# A nanobody against the strands of a PepSY domain-containing protein

An isoleucine on one strand of the target, a PepSY domain-containing protein from Bacillota, lies amid side chains from CDR1 and CDR2 of the starting nanobody. A leucine sits beside it, and charged residues border both.

Target sequence: MNELYEAIEKKIKDAGYPRNISGADVYDDICDQIDGKDKGEYILLSKFEDDVVFEYHITIQEEDFNLGILKMKTPEGEFVADFDA

Starting nanobody: EVQLVESGGGVVQPGGSLRLSCAASGFTSEILIDYWYRQAAGIERELIAAITTDGFAIYVDSVKGRFTISRDNSENTMYLQMNSLRAEDTGLYYCARVSVDRSSTRVSDNDIDSWGQGTLVTVSS

Backbone model:
Amino acid sequence: MNELYEAIEKKIKDAGYPRNISGADVYDDICDQIDGKDKGEYILLSKFEDDVVFEYHITIQEEDFNLGILKMKTPEGEFVADFDA
Amino acid sequence: EVQLVESGGGVVQPGGSLRLSCAASGFTSEILIDYWYRQAAGIERELIAAITTDGFAIYVDSVKGRFTISRDNSENTMYLQMNSLRAEDTGLYYCARVSVDRSSTRVSDNDIDSWGQGTLVTVSS
Repeated sequence: MNELYEAIEKKIKDAGYPRNISGADVYDDICDQIDGKDKGEYILLSKFEDDVVFEYHITIQEEDFNLGILKMKTPEGEFVADFDA
Repeated sequence: EVQLVESGGGVVQPGGSLRLSCAASGFTSEILIDYWYRQAAGIERELIAAITTDGFAIYVDSVKGRFTISRDNSENTMYLQMNSLRAEDTGLYYCARVSVDRSSTRVSDNDIDSWGQGTLVTVSS
């Protein structure tokens, strides 16, 4: 789990995101939102702080999910992490 | 409060086309996702397409390449262009909306805020 959280944080930092973010918080947010959903593609939204919105592009599969694109919309700009690359 | 009104349904032959519209009125968030769902008789509503305010779209496999979702933000209207229609596409088509809402330090709201009333599409020879 620490390796997964660190990988999420690295992708976010490499995309240029200027604030601190917990990889665990991102992972937990996605897991909470997909709980009970059928297989398929989804766009999920989450608001962090008063002024940051995360947009997740998710594919739910039989046993797991894949985060493909994360868009991070902030007053400082929009940042995109591509987890499929 | 957001109100959604679908239109454009009708009767068409297999292979035909229809364009559905979803007009939204009332208060809305700057960041949102709009959806098209459909419901055949005796089945739960199924998601068929979604689009963000930025225009990014997703589709279920059964409609990919045949349906196109689009959005006109200046008119707060969403569209579904349906081509190469099949009998299995018959059903009530609903638009729905999710917007970002905040109730805690971590806010997540992908539950549907609003549904339209539905527009009927019948594909029959």

None of these binders has been made or assayed, so structures and binding effects alike are computed predictions. Numbering runs sequentially along each chain rather than by an antibody scheme, making the two target residues I43 and L45. Each step compares one nanobody mutation with the parent sequence, the best design up to that point.

## CDR1 and CDR2 around target I43 and L45

The first step is A50Y in CDR2, where the alanine only grazes target I43. If this mutation is engineered in, the target is predicted to find the binder a looser partner. The variant has no reliable modelled placement, perhaps because the ring needs more room than the site offers.

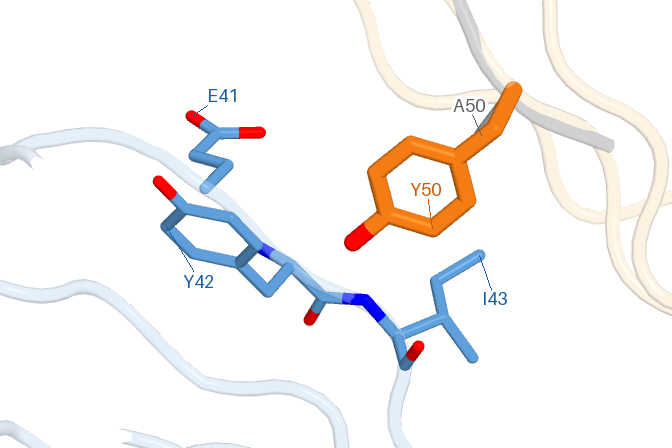
A50Y laid onto the parent pose near target E41, Y42 and I43, with the old side chain gray, the new one orange and target residues blue. Throughout, dashed lines are the polar contacts of just the one model drawn; the text follows the consensus of the predictions, so the two can differ.

D54S replaces a CDR2 aspartate that forms a salt bridge with target K73 but lies near the like charges of target E55 and E78. The resulting complex is likely looser than with the parent sequence. No dependable pose emerges, though the salt bridge may be worth more than any relief from repulsion.

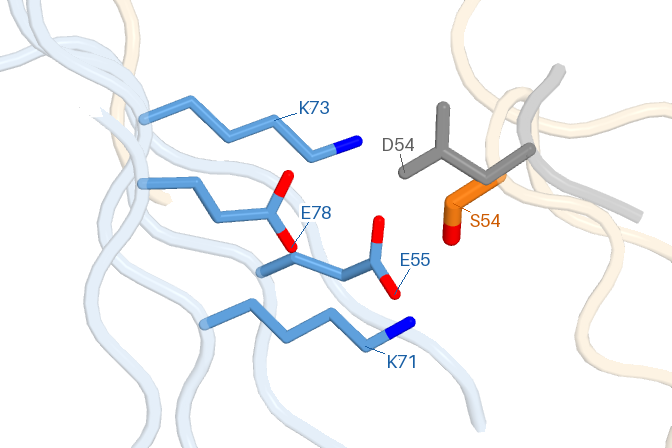
D54S laid onto the parent pose among target E55, K71, K73 and E78.

L32Y alters a CDR1 leucine that just brushes target L45. It likely makes the nanobody a tighter binder and is carried forward. The tyrosine touches that leucine just as lightly, while binder S108 stops packing against target Q33, so the contacts do not explain the gain.

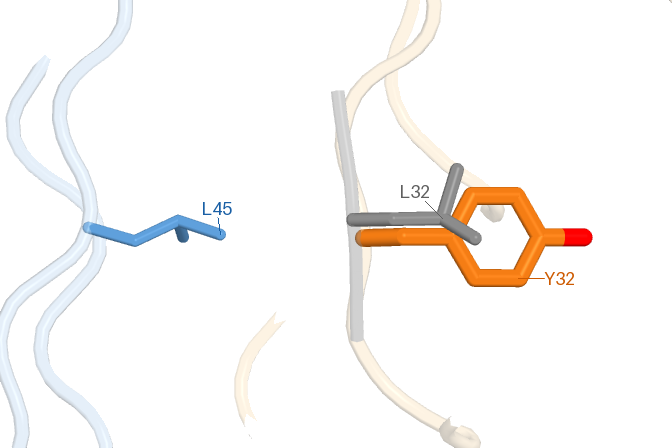
L32Y beside target L45.

I58V shortens a CDR2 side chain resting on target E41, Y42 and I43. With valine in place, the nanobody is expected to bind more loosely. Valine keeps the same partners, while binder L47 gains contact with target Y42 and binder I31 loses target L45. The smaller side chain may fill the space less well.

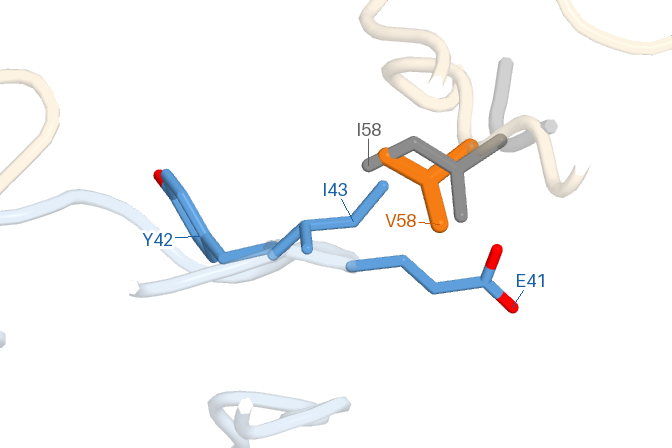
I58V against target E41, Y42 and I43.

T52K changes a CDR2 threonine that sits against target I43. The reading here is probably a large loss in affinity. The variant cannot be placed with confidence, and a long, charged side chain plausibly fits poorly against this nonpolar spot.

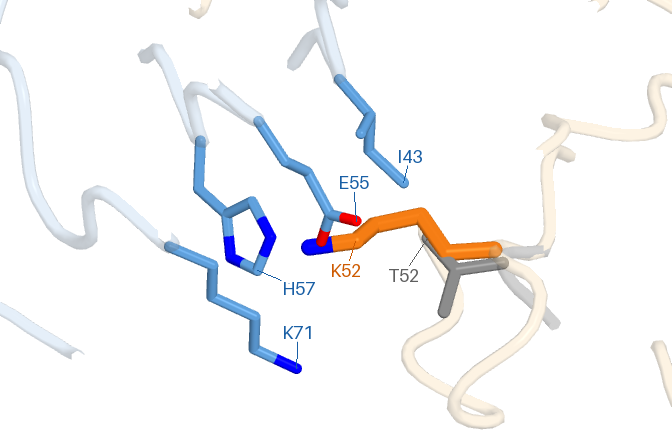
T52K laid onto the parent pose near target I43, E55, H57 and K71.

I58W enlarges the isoleucine lying along target E41, Y42 and I43. The predicted binding call is a large loss. No convincing pose is found. Together with the valine result, this suggests a space closely matched to isoleucine.

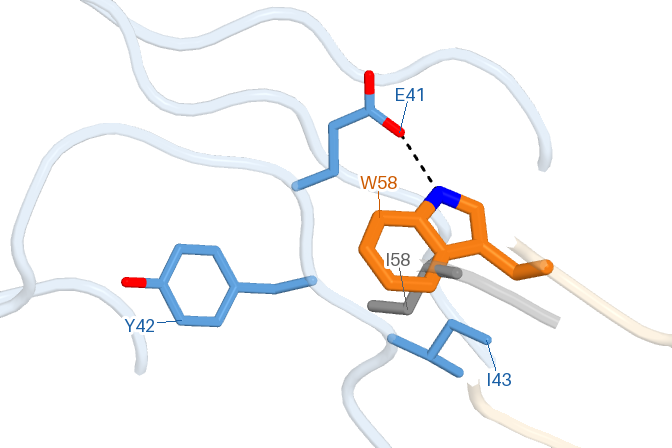
I58W beside target E41, Y42 and I43.

F56N exchanges the CDR2 ring covering target I43 and H57 for a small amide. With this mutation, the target is expected to find the binder a far looser partner. The pose becomes uncertain, presumably because asparagine cannot supply the ring's broad packing surface.

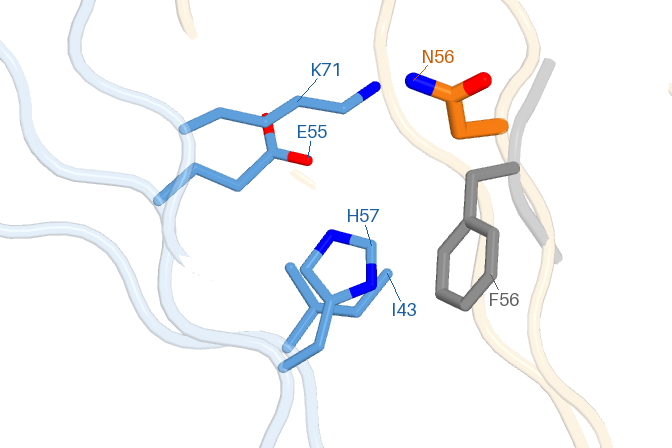
F56N near target I43, E55, H57 and K71.

## The interface rim and the aromatic positions

S108W changes a CDR3 serine in glancing contact with target Q33. The complex bearing it is likely looser than that of the parent sequence. Tryptophan does pack against that glutamine, so added contact alone is no guarantee of improvement, and the source of the penalty is unclear.

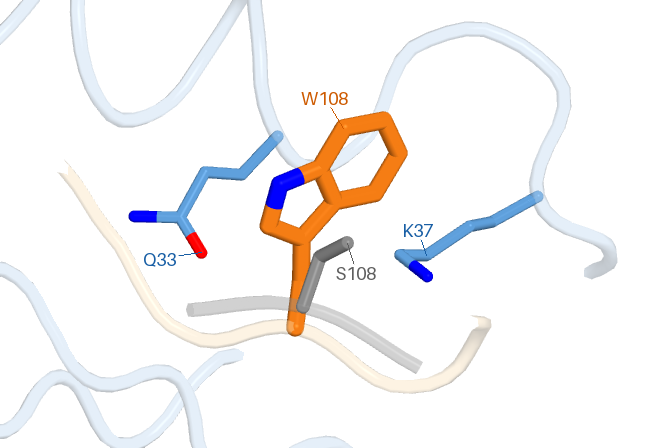
S108W near target Q33 and K37.

Y32F removes the hydroxyl from the CDR1 tyrosine that skims target L45. It likely makes binding neither tighter nor looser, and tyrosine stays. Phenylalanine makes the same light contact, and the salt bridge from binder D54 to target K73, seen in the starting design, is regained. The ring, rather than the hydroxyl, seems to account for the advantage over leucine.

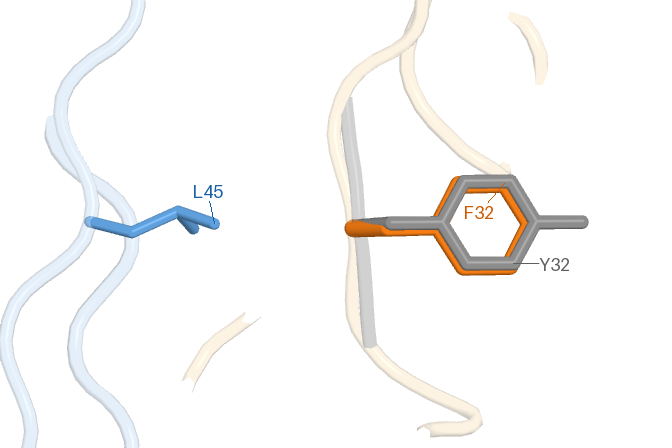
Y32F beside target L45.

F56Y adds a hydroxyl to the CDR2 ring on target I43 and H57. With this variant, the nanobody is predicted to bind more tightly, and it becomes the parent sequence. Tyrosine keeps both contacts. Its hydroxyl may suit the polar surroundings, although no new hydrogen bond is identified.

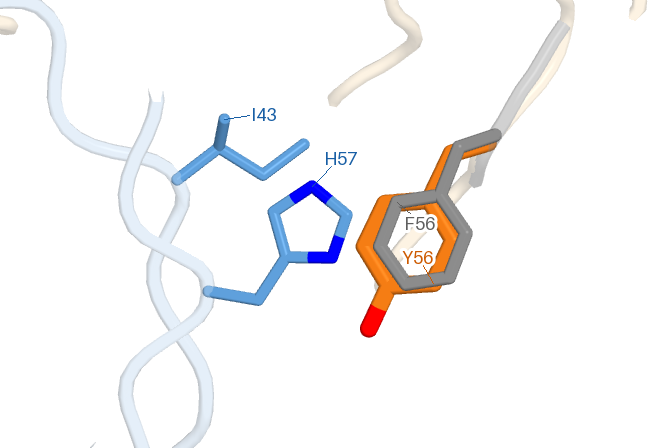
F56Y against target I43 and H57.

Y56R puts a flexible, positive side chain in place of that tyrosine on target I43 and H57. This reads as a probable large drop in affinity. As with asparagine, no trustworthy pose results, supporting the inference that the position needs an aromatic ring.

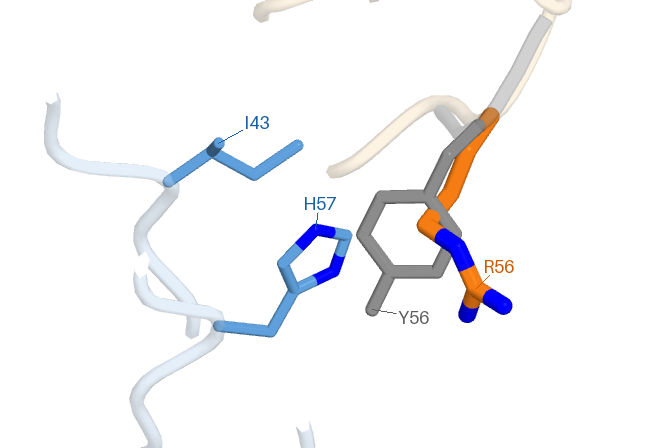
Y56R near target I43 and H57.

## CDR3 along the target's strand and helix

V98A trims a CDR3 valine that has no persistent contact with the target. The computed binding call is a gain, and the mutation is kept. Alanine makes no lasting contact either, so any benefit is presumably indirect, perhaps through the shape of the loop.

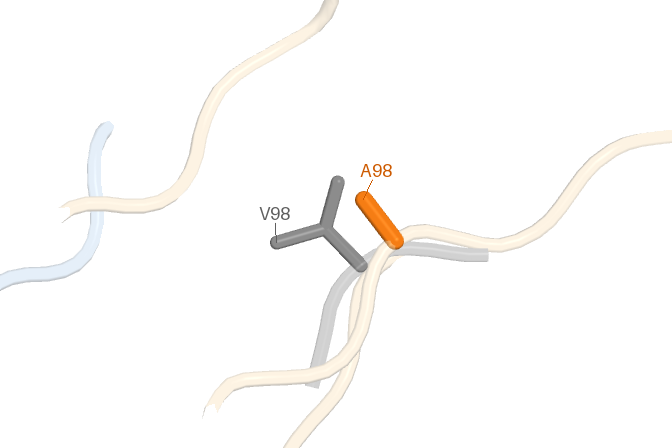
V98A, with no target residue close enough to be drawn.

R106N replaces a CDR3 arginine that forms salt bridges with D29 and D32 of the target helix and leans on its D32 and Q33. If asparagine is introduced, the target is predicted to find the binder a looser partner. Only the packing with target Q33 remains, although binder T105 gains a backbone hydrogen bond to target S46. That bond apparently cannot make up for the lost charge pairs.

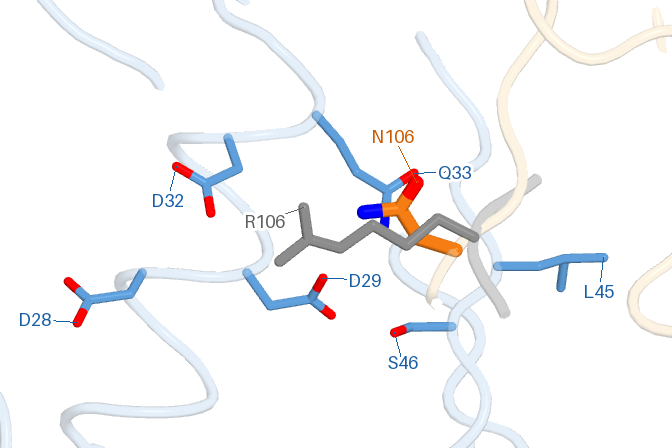
R106N near target D29, D32, Q33 and S46.

D109E lengthens a CDR3 aspartate paired with K37 in a target loop. This complex is likely tighter than with the parent sequence, and the mutation is carried forward. Glutamate keeps the salt bridge and also lies against target Y42, while binder V100 loses its packing with target K47. The extra methylene probably provides the reach to serve both partners.

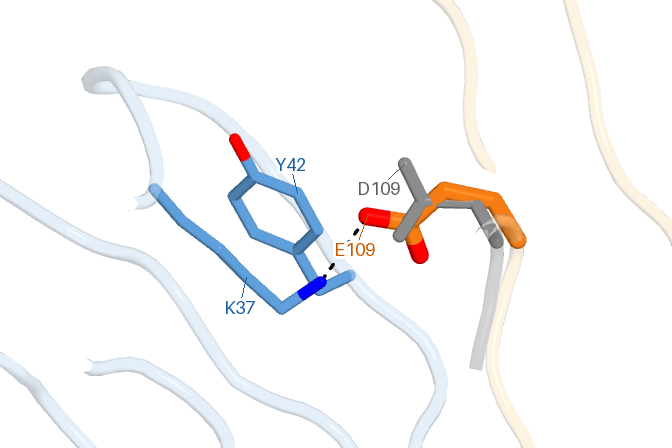
D109E with target K37 and Y42.

T105S alters a CDR3 residue whose backbone hydrogen-bonds to the backbone of target K47. It likely leaves binding about the same, so threonine is retained. Serine preserves the bond, as might be expected of an interaction that uses no side-chain atoms.

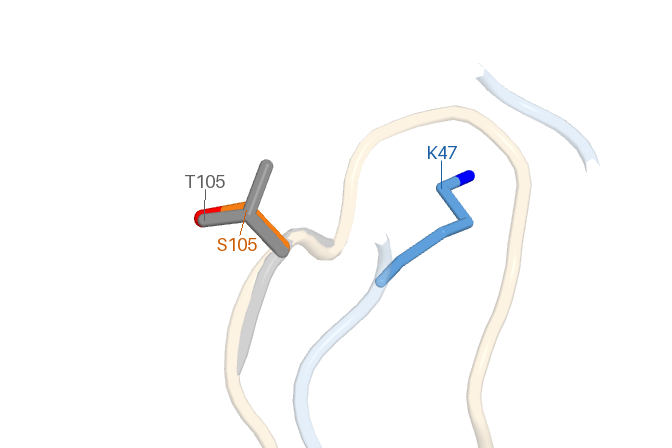
T105S beside target K47.

V107Y changes a CDR3 valine that both nestles against target L45 and shares a main-chain hydrogen bond with it. Once tyrosine is in place, the nanobody is expected to bind far more loosely. The modelled pose changes, with both interactions transferred to target K47. The ring may be too bulky for the original alignment along the strand.

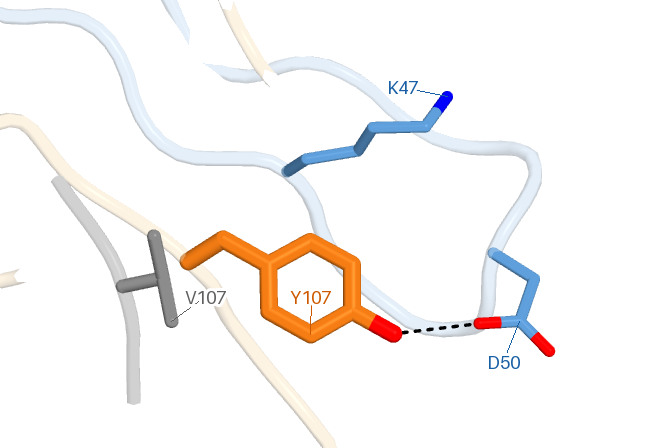
V107Y near target K47 and D50, with the old binder laid onto the new pose.

R106T substitutes threonine for the arginine that bridges to target D29 and D32 and contacts target Q33. The predicted call for binding is a large loss. Threonine keeps only the glutamine contact, and binder E109 loses both target K37 and Y42, although binder I31 picks up target K73. Both neutral replacements thus point to a need for arginine's charge and reach, and the disturbance at binder E109 may add to the cost here.

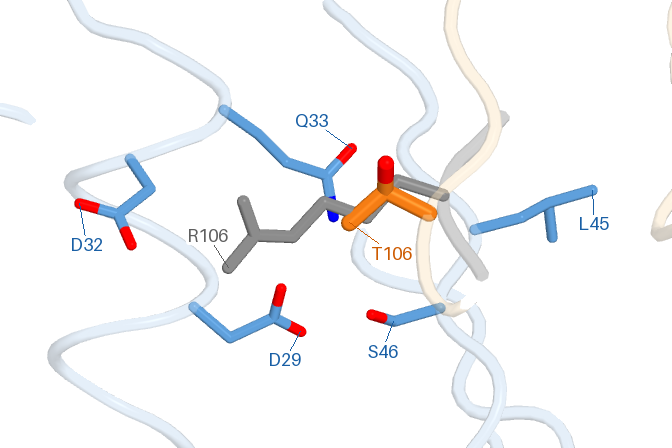
R106T near target D29, D32 and Q33.

## The interface as a whole

The best design carries L32Y, F56Y, V98A and D109E. It has a confidently modelled interface and is predicted to bind far better than the starting nanobody.

Its sequence: EVQLVESGGGVVQPGGSLRLSCAASGFTSEIYIDYWYRQAAGIERELIAAITTDGYAIYVDSVKGRFTISRDNSENTMYLQMNSLRAEDTGLYYCARASVDRSSTRVSENDIDSWGQGTLVTVSS

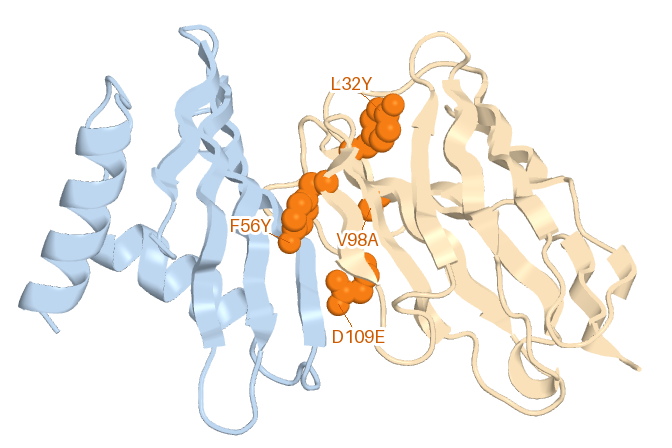
The final complex, with the target pale blue, the binder pale orange and side chains that differ from the start shown as orange spheres.

The predictions favor a close fit around target I43, supplied by a small residue at binder position 50, threonine at 52, isoleucine at 58 and an aromatic ring, preferably tyrosine, at 56. Binder I33 also covers this patch and binder K64 pairs with target E41, though neither is varied. Aspartate is preferred to serine at binder position 54, where it pairs with target K71 and K73 despite the acidic neighbours.

In CDR3, the predictions favor arginine at 106 for the target's acidic helix, glutamate at 109 for target K37 and Y42, and a compact valine at 107 against target L45. Binder position 105 bonds through its backbone and accepts threonine or serine. An aromatic residue at binder position 32 and alanine at 98 are also favored, with little or no direct contact. The changes to avoid in the binder are large rings at 50, 58, 107 and 108, a shorter side chain at 58, long positive side chains at 52 and 56, and removal of the ring at 56 or the charges at 54 and 106.